# Designing a minibinder against a DUF1330 protein

The target is a DUF1330 domain-containing protein from Pseudomonadota.

Target sequence: MAAYFIFSHKVTDTNKLNNQYLPQSIDTFKGFDIEILVVDQNIEIIEGDTKNDRTVVLKFKNREQALGWYNCDAYQKVVHLRHESTDGTAVLCDEFDMNSI

Starting binder sequence: NIEANLQFQLAVLRSLFGSYLENLRAGDKKLARFFHRQFRRFLKRFRKNYPEAAEEILKEAEAAAKQ

Co-folded model of the target and the binder:
């Protein structure tokens, strides 16, 4: 059953995030079945008290693939660049499918 | 912000194509195809919103491939 990483961030260092983190983190997608669903820095806050301006959604084949990617050595070596250039959250959730009994 | 979104999506496109070229030049045809497919899929969506920037990134990618 598919799983989704959802990143909800306020960008605090655009150059580091776009020019250092992105190329290095995207390279770590090799070996994982990842689909890029949302890449948006023109988001609209419909409700809630937040200054977040960037949303990313990555779809994985399953939760094991998603956690495997996040915890792999290649990604863990570069994740500090995202932590240094954003504030916010990263959450992992499962796809809801009534037919997947 | 529209301009920040354009720069963000350009950075994603450049990162995908950069990984494609790196693997192509290293002789890893399977990984090169993986990144090139992701680049083409993302570019298709990107062009709907930013047709002029899509033409510019294609020229940039072609020039980079010749190096």
């Amino acid at each position: 059953m598919a799983a989704y990483f959802i990143f909800s961030h306020k960008v605090t260092d655009t150059n580091k995030l776009n020019n250092q983190y992105l190329p290095q983190s995207i390279d770590t997608f090799k070996g994982f079945d990842i689909e890029i669903l949302v890449v948006d820095q023109n988001i609209e806050i419909i409700e809630g008290d937040t200054k977040n301006d960037r949303t990313v959604v990555l779809k994985f084949k399953n939760r094991e693939q998603a956690l495997g990617w996040y915890n792999c050595d290649a990604y863990q070596k570069v994740v500090h660049l995202r932590h240094e250039s954003t504030d916010g959250t990263a959450v992992l959730c499962d796809e809801f499918d009534m037919n997947s009994i | 912000n529209i301009e920040a979104n354009l720069q963000f999506q350009l950075a994603v496109l450049r990162s995908l194509f950069g990984s494609y070229l790196e693997n192509l030049r290293a002789g890893d045809k399977k990984l090169a195809r993986f990144f090139h497919r992701q680049f083409r899929r993302f570019l298709k969506r990107f062009r709907k919103n930013y047709p002029e920037a899509a033409e510019e990134i294609l020229k940039e990618a072609e020039a980079a491939a010749k190096q």

All structures and all effects on binding described here are computed estimates, not measurements.

Trial 1. The change F8→W enlarges a ring on the binder's first helix that rests against target L22, V39, D40, Q41, R54 and V56. The predicted affinity falls far below that of the starting design, which remains the current lead. W8 trades target L22 for N18, while binder A4, A11 and V12 each lose contacts. The larger ring probably fits poorly and shifts the surrounding helix.

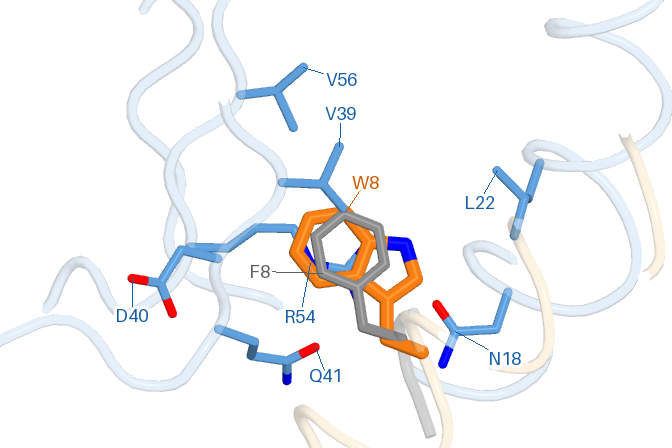
F8→W near target N18, L22, V39 and R54, with the old side chain gray, the new one orange and target residues blue. In every panel, a dashed line is a polar contact in that particular model; the description keeps to bonds found in a majority of the models.

Trial 2. N5→G/F34→I alters both helices. Binder N5 lies against target Q41 and N42 and hydrogen-bonds to the Q41 backbone, while binder F34 touches target F29. The pair greatly weakens predicted binding and is dropped. No reliable complex emerges, so the new contacts are unknown. Glycine has no side chain to make that bond and tends to loosen helices, but either change could be responsible.

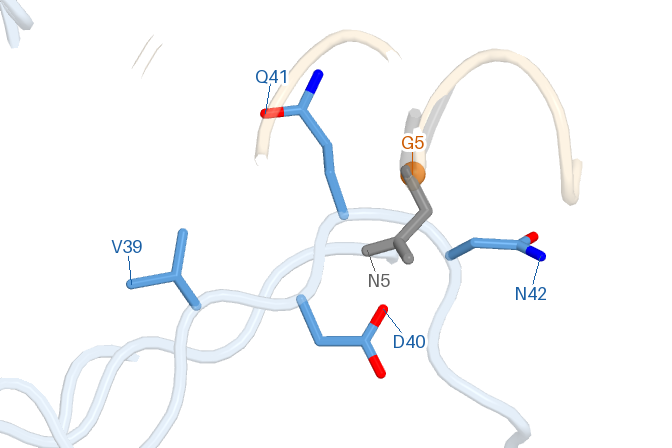
N5→G beside target V39, D40, Q41 and N42.

Trial 3. N1→Q/I2→S changes the binder's N-terminus, where N1 and I2 hydrogen-bond through their backbones to target Q41 and N42, respectively. With these changes, the binder is expected to bind far less avidly, and the lead stands. Both bonds disappear, leaving S2 against target N42 and Q1 only grazing it. Because the lost bonds use the binder's backbone, the contacts do not readily explain why these side chains matter.

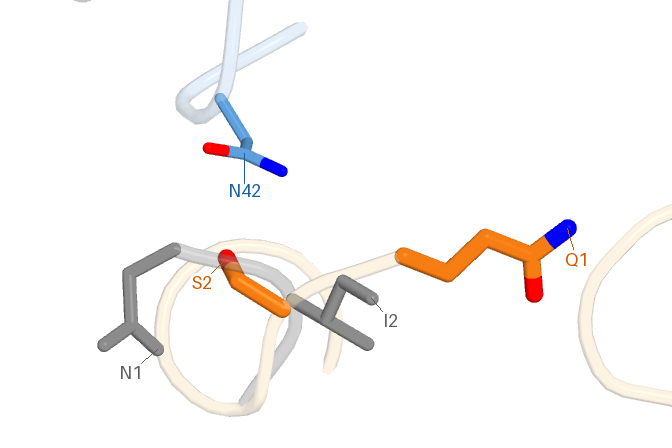
N1→Q/I2→S near target N42, with the old binder superimposed on the new pose.

Trial 4. I2→Q/F35→V replaces binder I2, bonded to target N42, and F35, a second-helix ring lying across target I26, D27 and K30. The computed affinity trails the current lead's by a wide margin, so neither change is kept. Q2 only brushes the target, V35 makes no lasting contact, and binder F34 and Q38 lose their interactions. Valine may be too short, although its effect is not isolated.

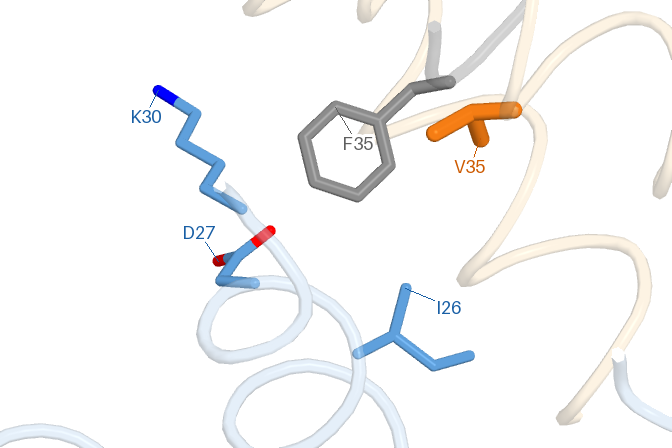
F35→V facing target I26, D27 and K30.

Trial 5. N1→Y/Q38→V replaces two binder residues that hydrogen-bond to the target's backbone, N1 at Q41 and the second helix's Q38 at I34. The changes sharply weaken modelled binding and are discarded. The binder cannot be placed with confidence. Valine cannot reproduce glutamine's side-chain bond to the target strand, a plausible cost, but the tyrosine may also contribute.

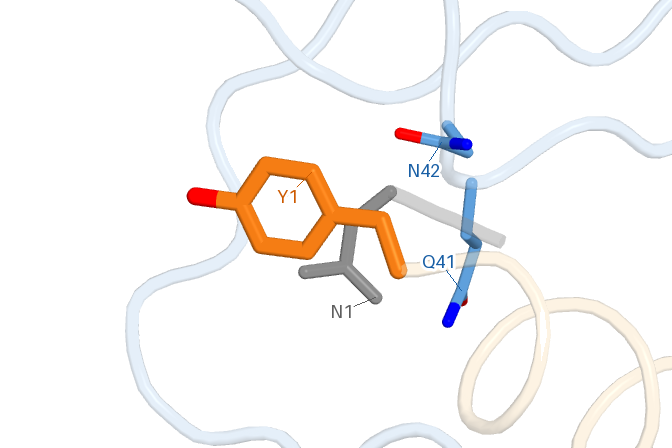
N1→Y beside target Q41 and N42.

Trial 6. E22→K reverses the charge of a first-helix residue close to target D27. With this change, the binder is predicted to bind more avidly, and the variant becomes the current lead. K22 forms a salt bridge with D27. Turning repulsion into attraction apparently outweighs the cost of placing a positive charge near target K30.

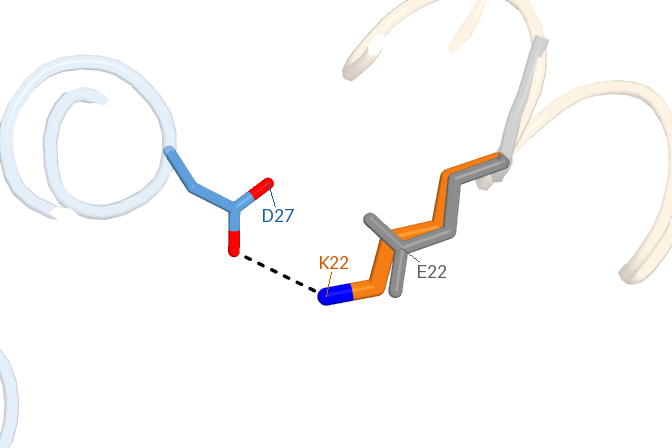
E22→K opposite target D27.

Trial 7. N5→M/F35→Y removes the binder amide bonded to the backbone of target Q41 and adds a hydroxyl to the ring against target I26, D27 and K30. The expected affinity lies far below that of the current lead, which is retained. There is no trustworthy pose to inspect. As in trial 2, losing the N5 hydrogen bond is a reasonable suspect, though neither trial tests it alone.

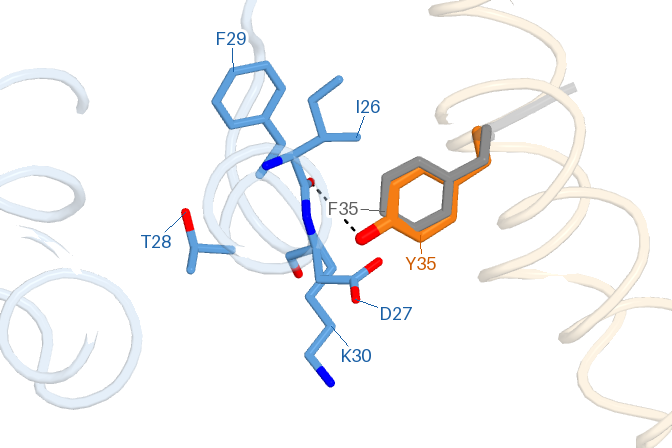
F35→Y alongside target I26 through K30.

Trial 8. K22→R exchanges the binder lysine paired with target D27 for another basic residue. The change has essentially no effect on predicted binding, and K22 stays. R22 keeps the salt bridge and avoids the close approach to target K30. This suggests that a positive charge matters more here than the group carrying it.

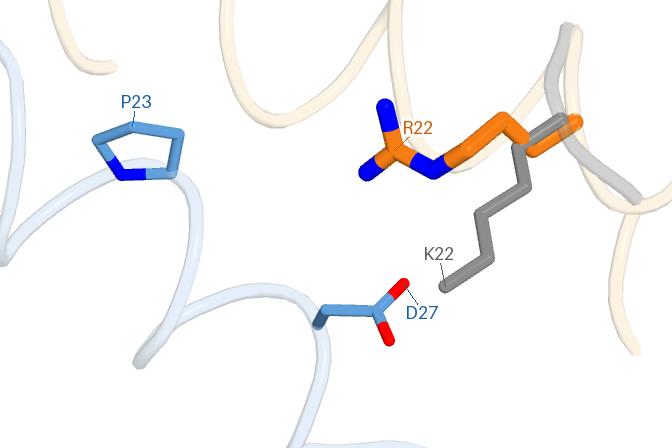
K22→R near target P23 and D27.

Trial 9. N1→Q/L31→A alters binder N1, backbone-bonded to target Q41, and shortens L31, which touches target K30 from the second helix. By prediction, this binder may well bind much as before, and the lead is unchanged. Q1 makes no stable contact, but A31 still reaches K30, which gains a hydrogen bond with binder N23 and a salt bridge with binder D28. These gains may offset the losses.

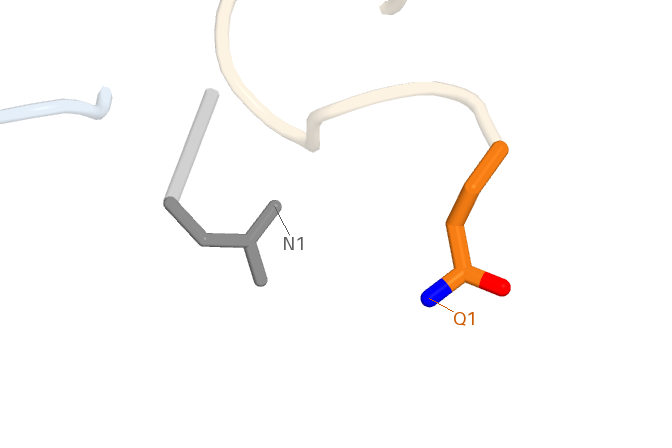
N1→Q with the old binder superimposed on the new pose and no target residue near enough to draw.

Trial 10. I2→S/F8→I changes the binder residue bonded to target N42 and removes the ring lodged among target L22, V39, R54 and their neighbours. The modelled affinity lags far behind the current lead's, and the pair is dropped. I8 reaches only V39 and R54, and S2 touches N42 without the bond. Binder N5 gains hydrogen bonds, but N1, A4 and A11 lose contacts. Isoleucine may sacrifice packing without offering a polar interaction in return, though the serine could share the blame.

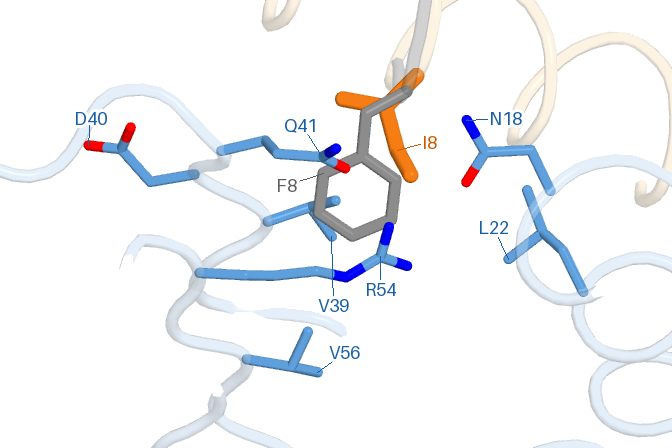
F8→I among target L22, V39, Q41, R54 and V56.

Trial 11. F8→E/N23→Y puts an acid in place of that same ring beside target R54, and a ring in place of the first helix's N23, which only grazes target D27. Together the changes improve predicted binding, and both join K22 in the current lead. E8 forms a salt bridge with target R54 and a hydrogen bond with Q41 while still touching L22 and V39. Y23 rests on target D27 and hydrogen-bonds to it and to K30. Both seem to suit their charged surroundings, and the credit cannot be divided.

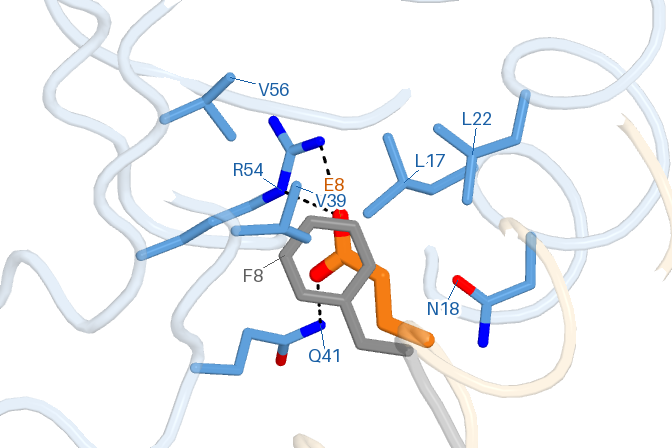
F8→E among target L22, V39, Q41 and R54.

Trial 12. F35→W enlarges the binder ring that covers target I26, D27 and K30. With tryptophan, the binder is expected to bind less avidly, so F35 stays. W35 hydrogen-bonds to the I26 backbone and touches target D27, F29 and K30. However, binder V12 loses I26, and binder Y23 touches K30 without bonding to it. The extra bulk probably disturbs the fit of the neighbouring helix.

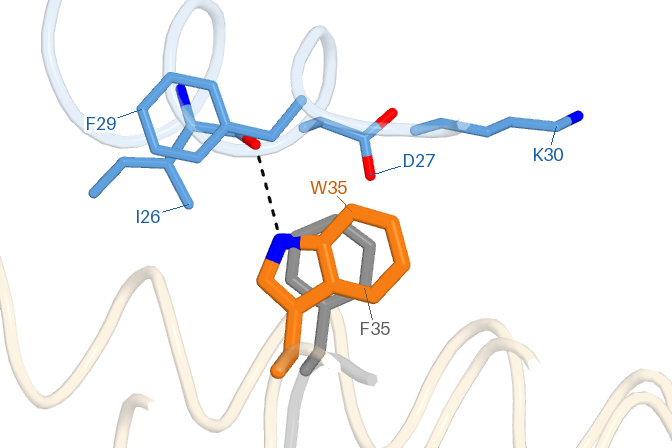
F35→W against target I26, D27, F29 and K30.

Trial 13. Y23→W/Q38→I replaces the binder side chains that hydrogen-bond to target D27 and K30 and to the backbone of target I34. The predicted affinity is much lower than the current lead's, and neither change is kept. W23 scarcely reaches K30, I38 leans on target I36, and the distant binder residues N1, I2 and A4 lose contacts. Removing polar anchors may let the whole binder shift, but the two effects cannot be separated.

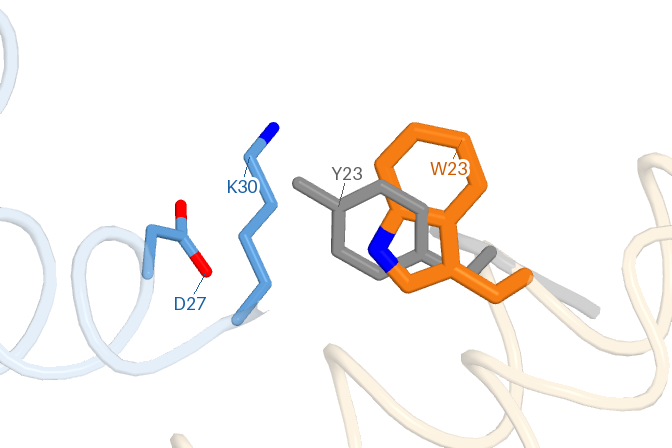
Y23→W near target D27 and K30.

Trial 14. I2→S/F35→Y revisits the binder residue bonded to target N42 and the ring over target I26, D27 and K30. The pair leaves computed binding about the same and is not adopted. S2 preserves the backbone bond, while Y35 lies against I26 and D27 and hydrogen-bonds to the target helix's backbone. Tyrosine thus seems acceptable here, which points toward N5→M as the problem in trial 7, although the lead has since changed.

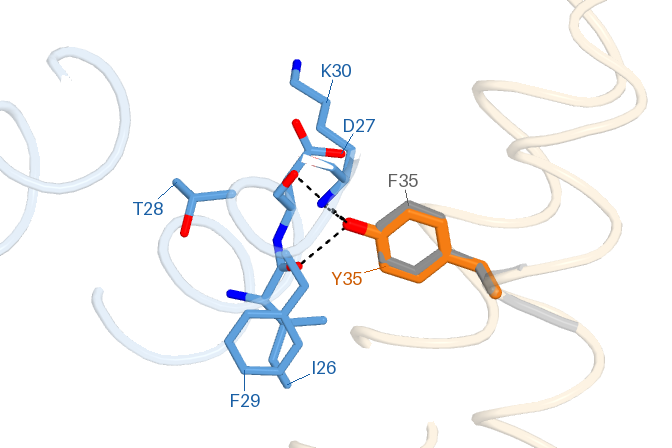
F35→Y beside target I26, D27, T28, F29 and K30.

Trial 15. E8→N/G18→A neutralizes the binder's partner for target R54 and adds a methyl group at a first-helix position with no persistent target contact. With both changes, the binder is predicted to bind about as avidly as before, so the lead stands. N8 hydrogen-bonds to target N18 and R54, while binder A18 stays uninvolved. The new bonds may make up for the lost salt bridge and packing, or alanine may help by stabilizing the helix.

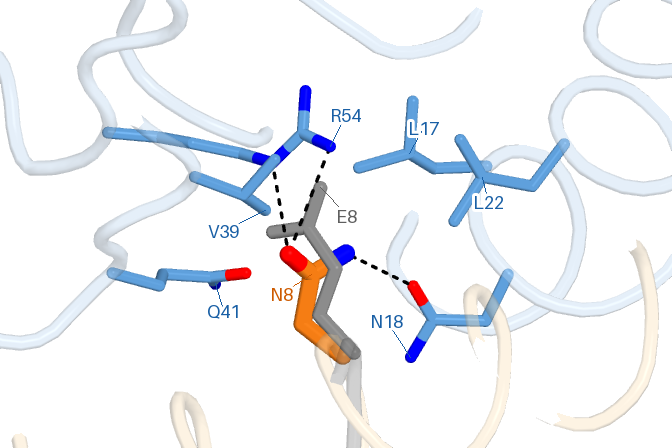
E8→N among target N18, L22, Q41 and R54.

Trial 16. A11→V enlarges a small first-helix residue touching target N18. The modelled affinity roughly equals that of the current lead, which keeps A11. V11 additionally reaches target L22, but binder V12 loses its own contact there. The packing appears to be redistributed with little net benefit.

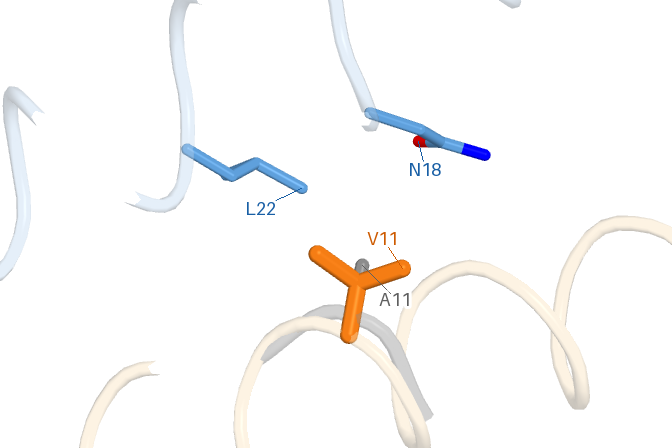
A11→V beside target N18 and L22.

Trial 17. I2→R/R45→E adds a charge at the binder position bonded to target N42 and reverses that of R45, which hydrogen-bonds from the second helix to the backbone of target I36 and L37. The changes severely weaken predicted binding and are discarded. No dependable arrangement of the complex is found. Glutamate cannot donate hydrogen bonds to backbone carbonyls as arginine does, a possible explanation, though R2 may also interfere.

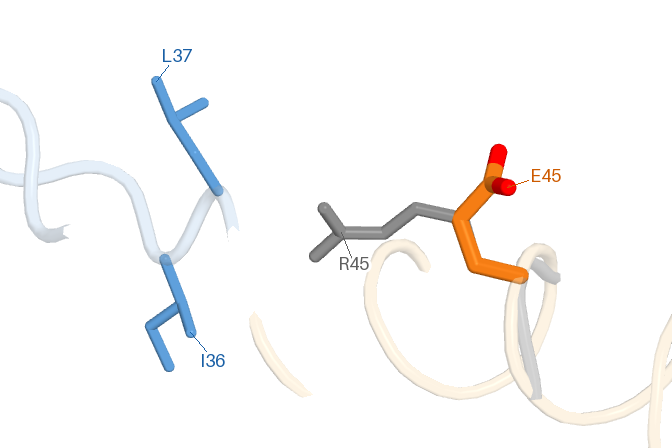
R45→E near target I36 and L37, with the variant superimposed on the earlier design's pose.

Trial 18. F35→I puts a branched aliphatic side chain in place of the binder ring on target I26, D27 and K30. With this change, the binder is expected to bind far less avidly, and F35 is retained. I35 fails to hold any contact, binder S19 loses its hydrogen bond to D27, and binder F34 leaves target F29. Together with the valine in trial 4, this suggests that the position needs the reach and flat face of a ring.

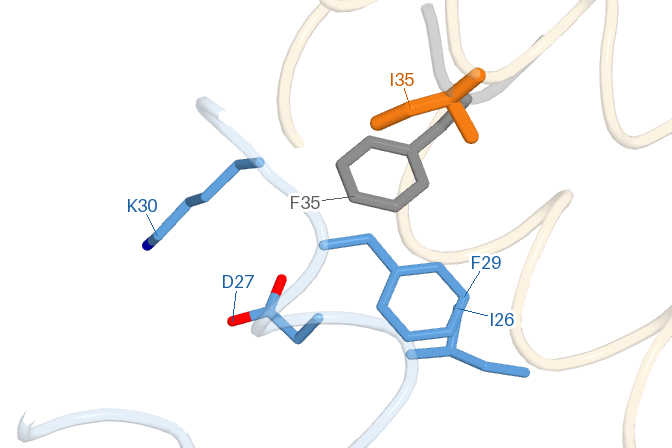
F35→I facing target I26, D27, F29 and K30.

The best design overall is that of trial 11, carrying F8→E/E22→K/N23→Y. It is predicted to bind far better than the starting design, and its interface is modelled with confidence.

Final binder sequence: NIEANLQEQLAVLRSLFGSYLKYLRAGDKKLARFFHRQFRRFLKRFRKNYPEAAEEILKEAEAAAKQ

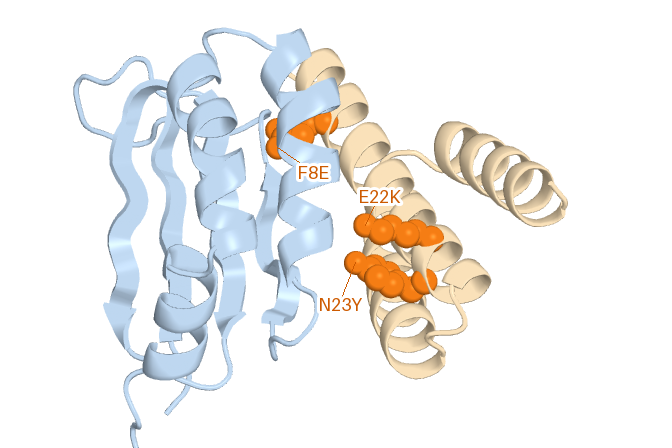
The final complex, with the target pale blue, the binder pale orange and side chains that differ from the start as orange spheres.

The predictions favor a binder that complements the target's charges around a hydrophobic centre, where binder V12, L16, F35 and F42 meet target L22, I26, I36 and V39. Binder position 22 does better with lysine or arginine than with an acid opposite target D27. Glutamate at position 8, facing target R54, is favored jointly with tyrosine at 23, facing target D27 and K30. Asparagine appears tolerable at 8, whereas tryptophan and probably isoleucine are disfavored. Position 35 suits phenylalanine or, apparently, tyrosine; tryptophan carries a cost, and short branched side chains a much larger one.

The predictions also favor keeping binder N5, Q38 and R45, whose polar side chains bond to the target's backbone, although each is tested only alongside another change. Binder positions 11, 18 and 31 appear to accept modest substitutions. The changes to avoid are those that remove these hydrogen bonds, crowd positions 8 or 35, or take away the ring at 35.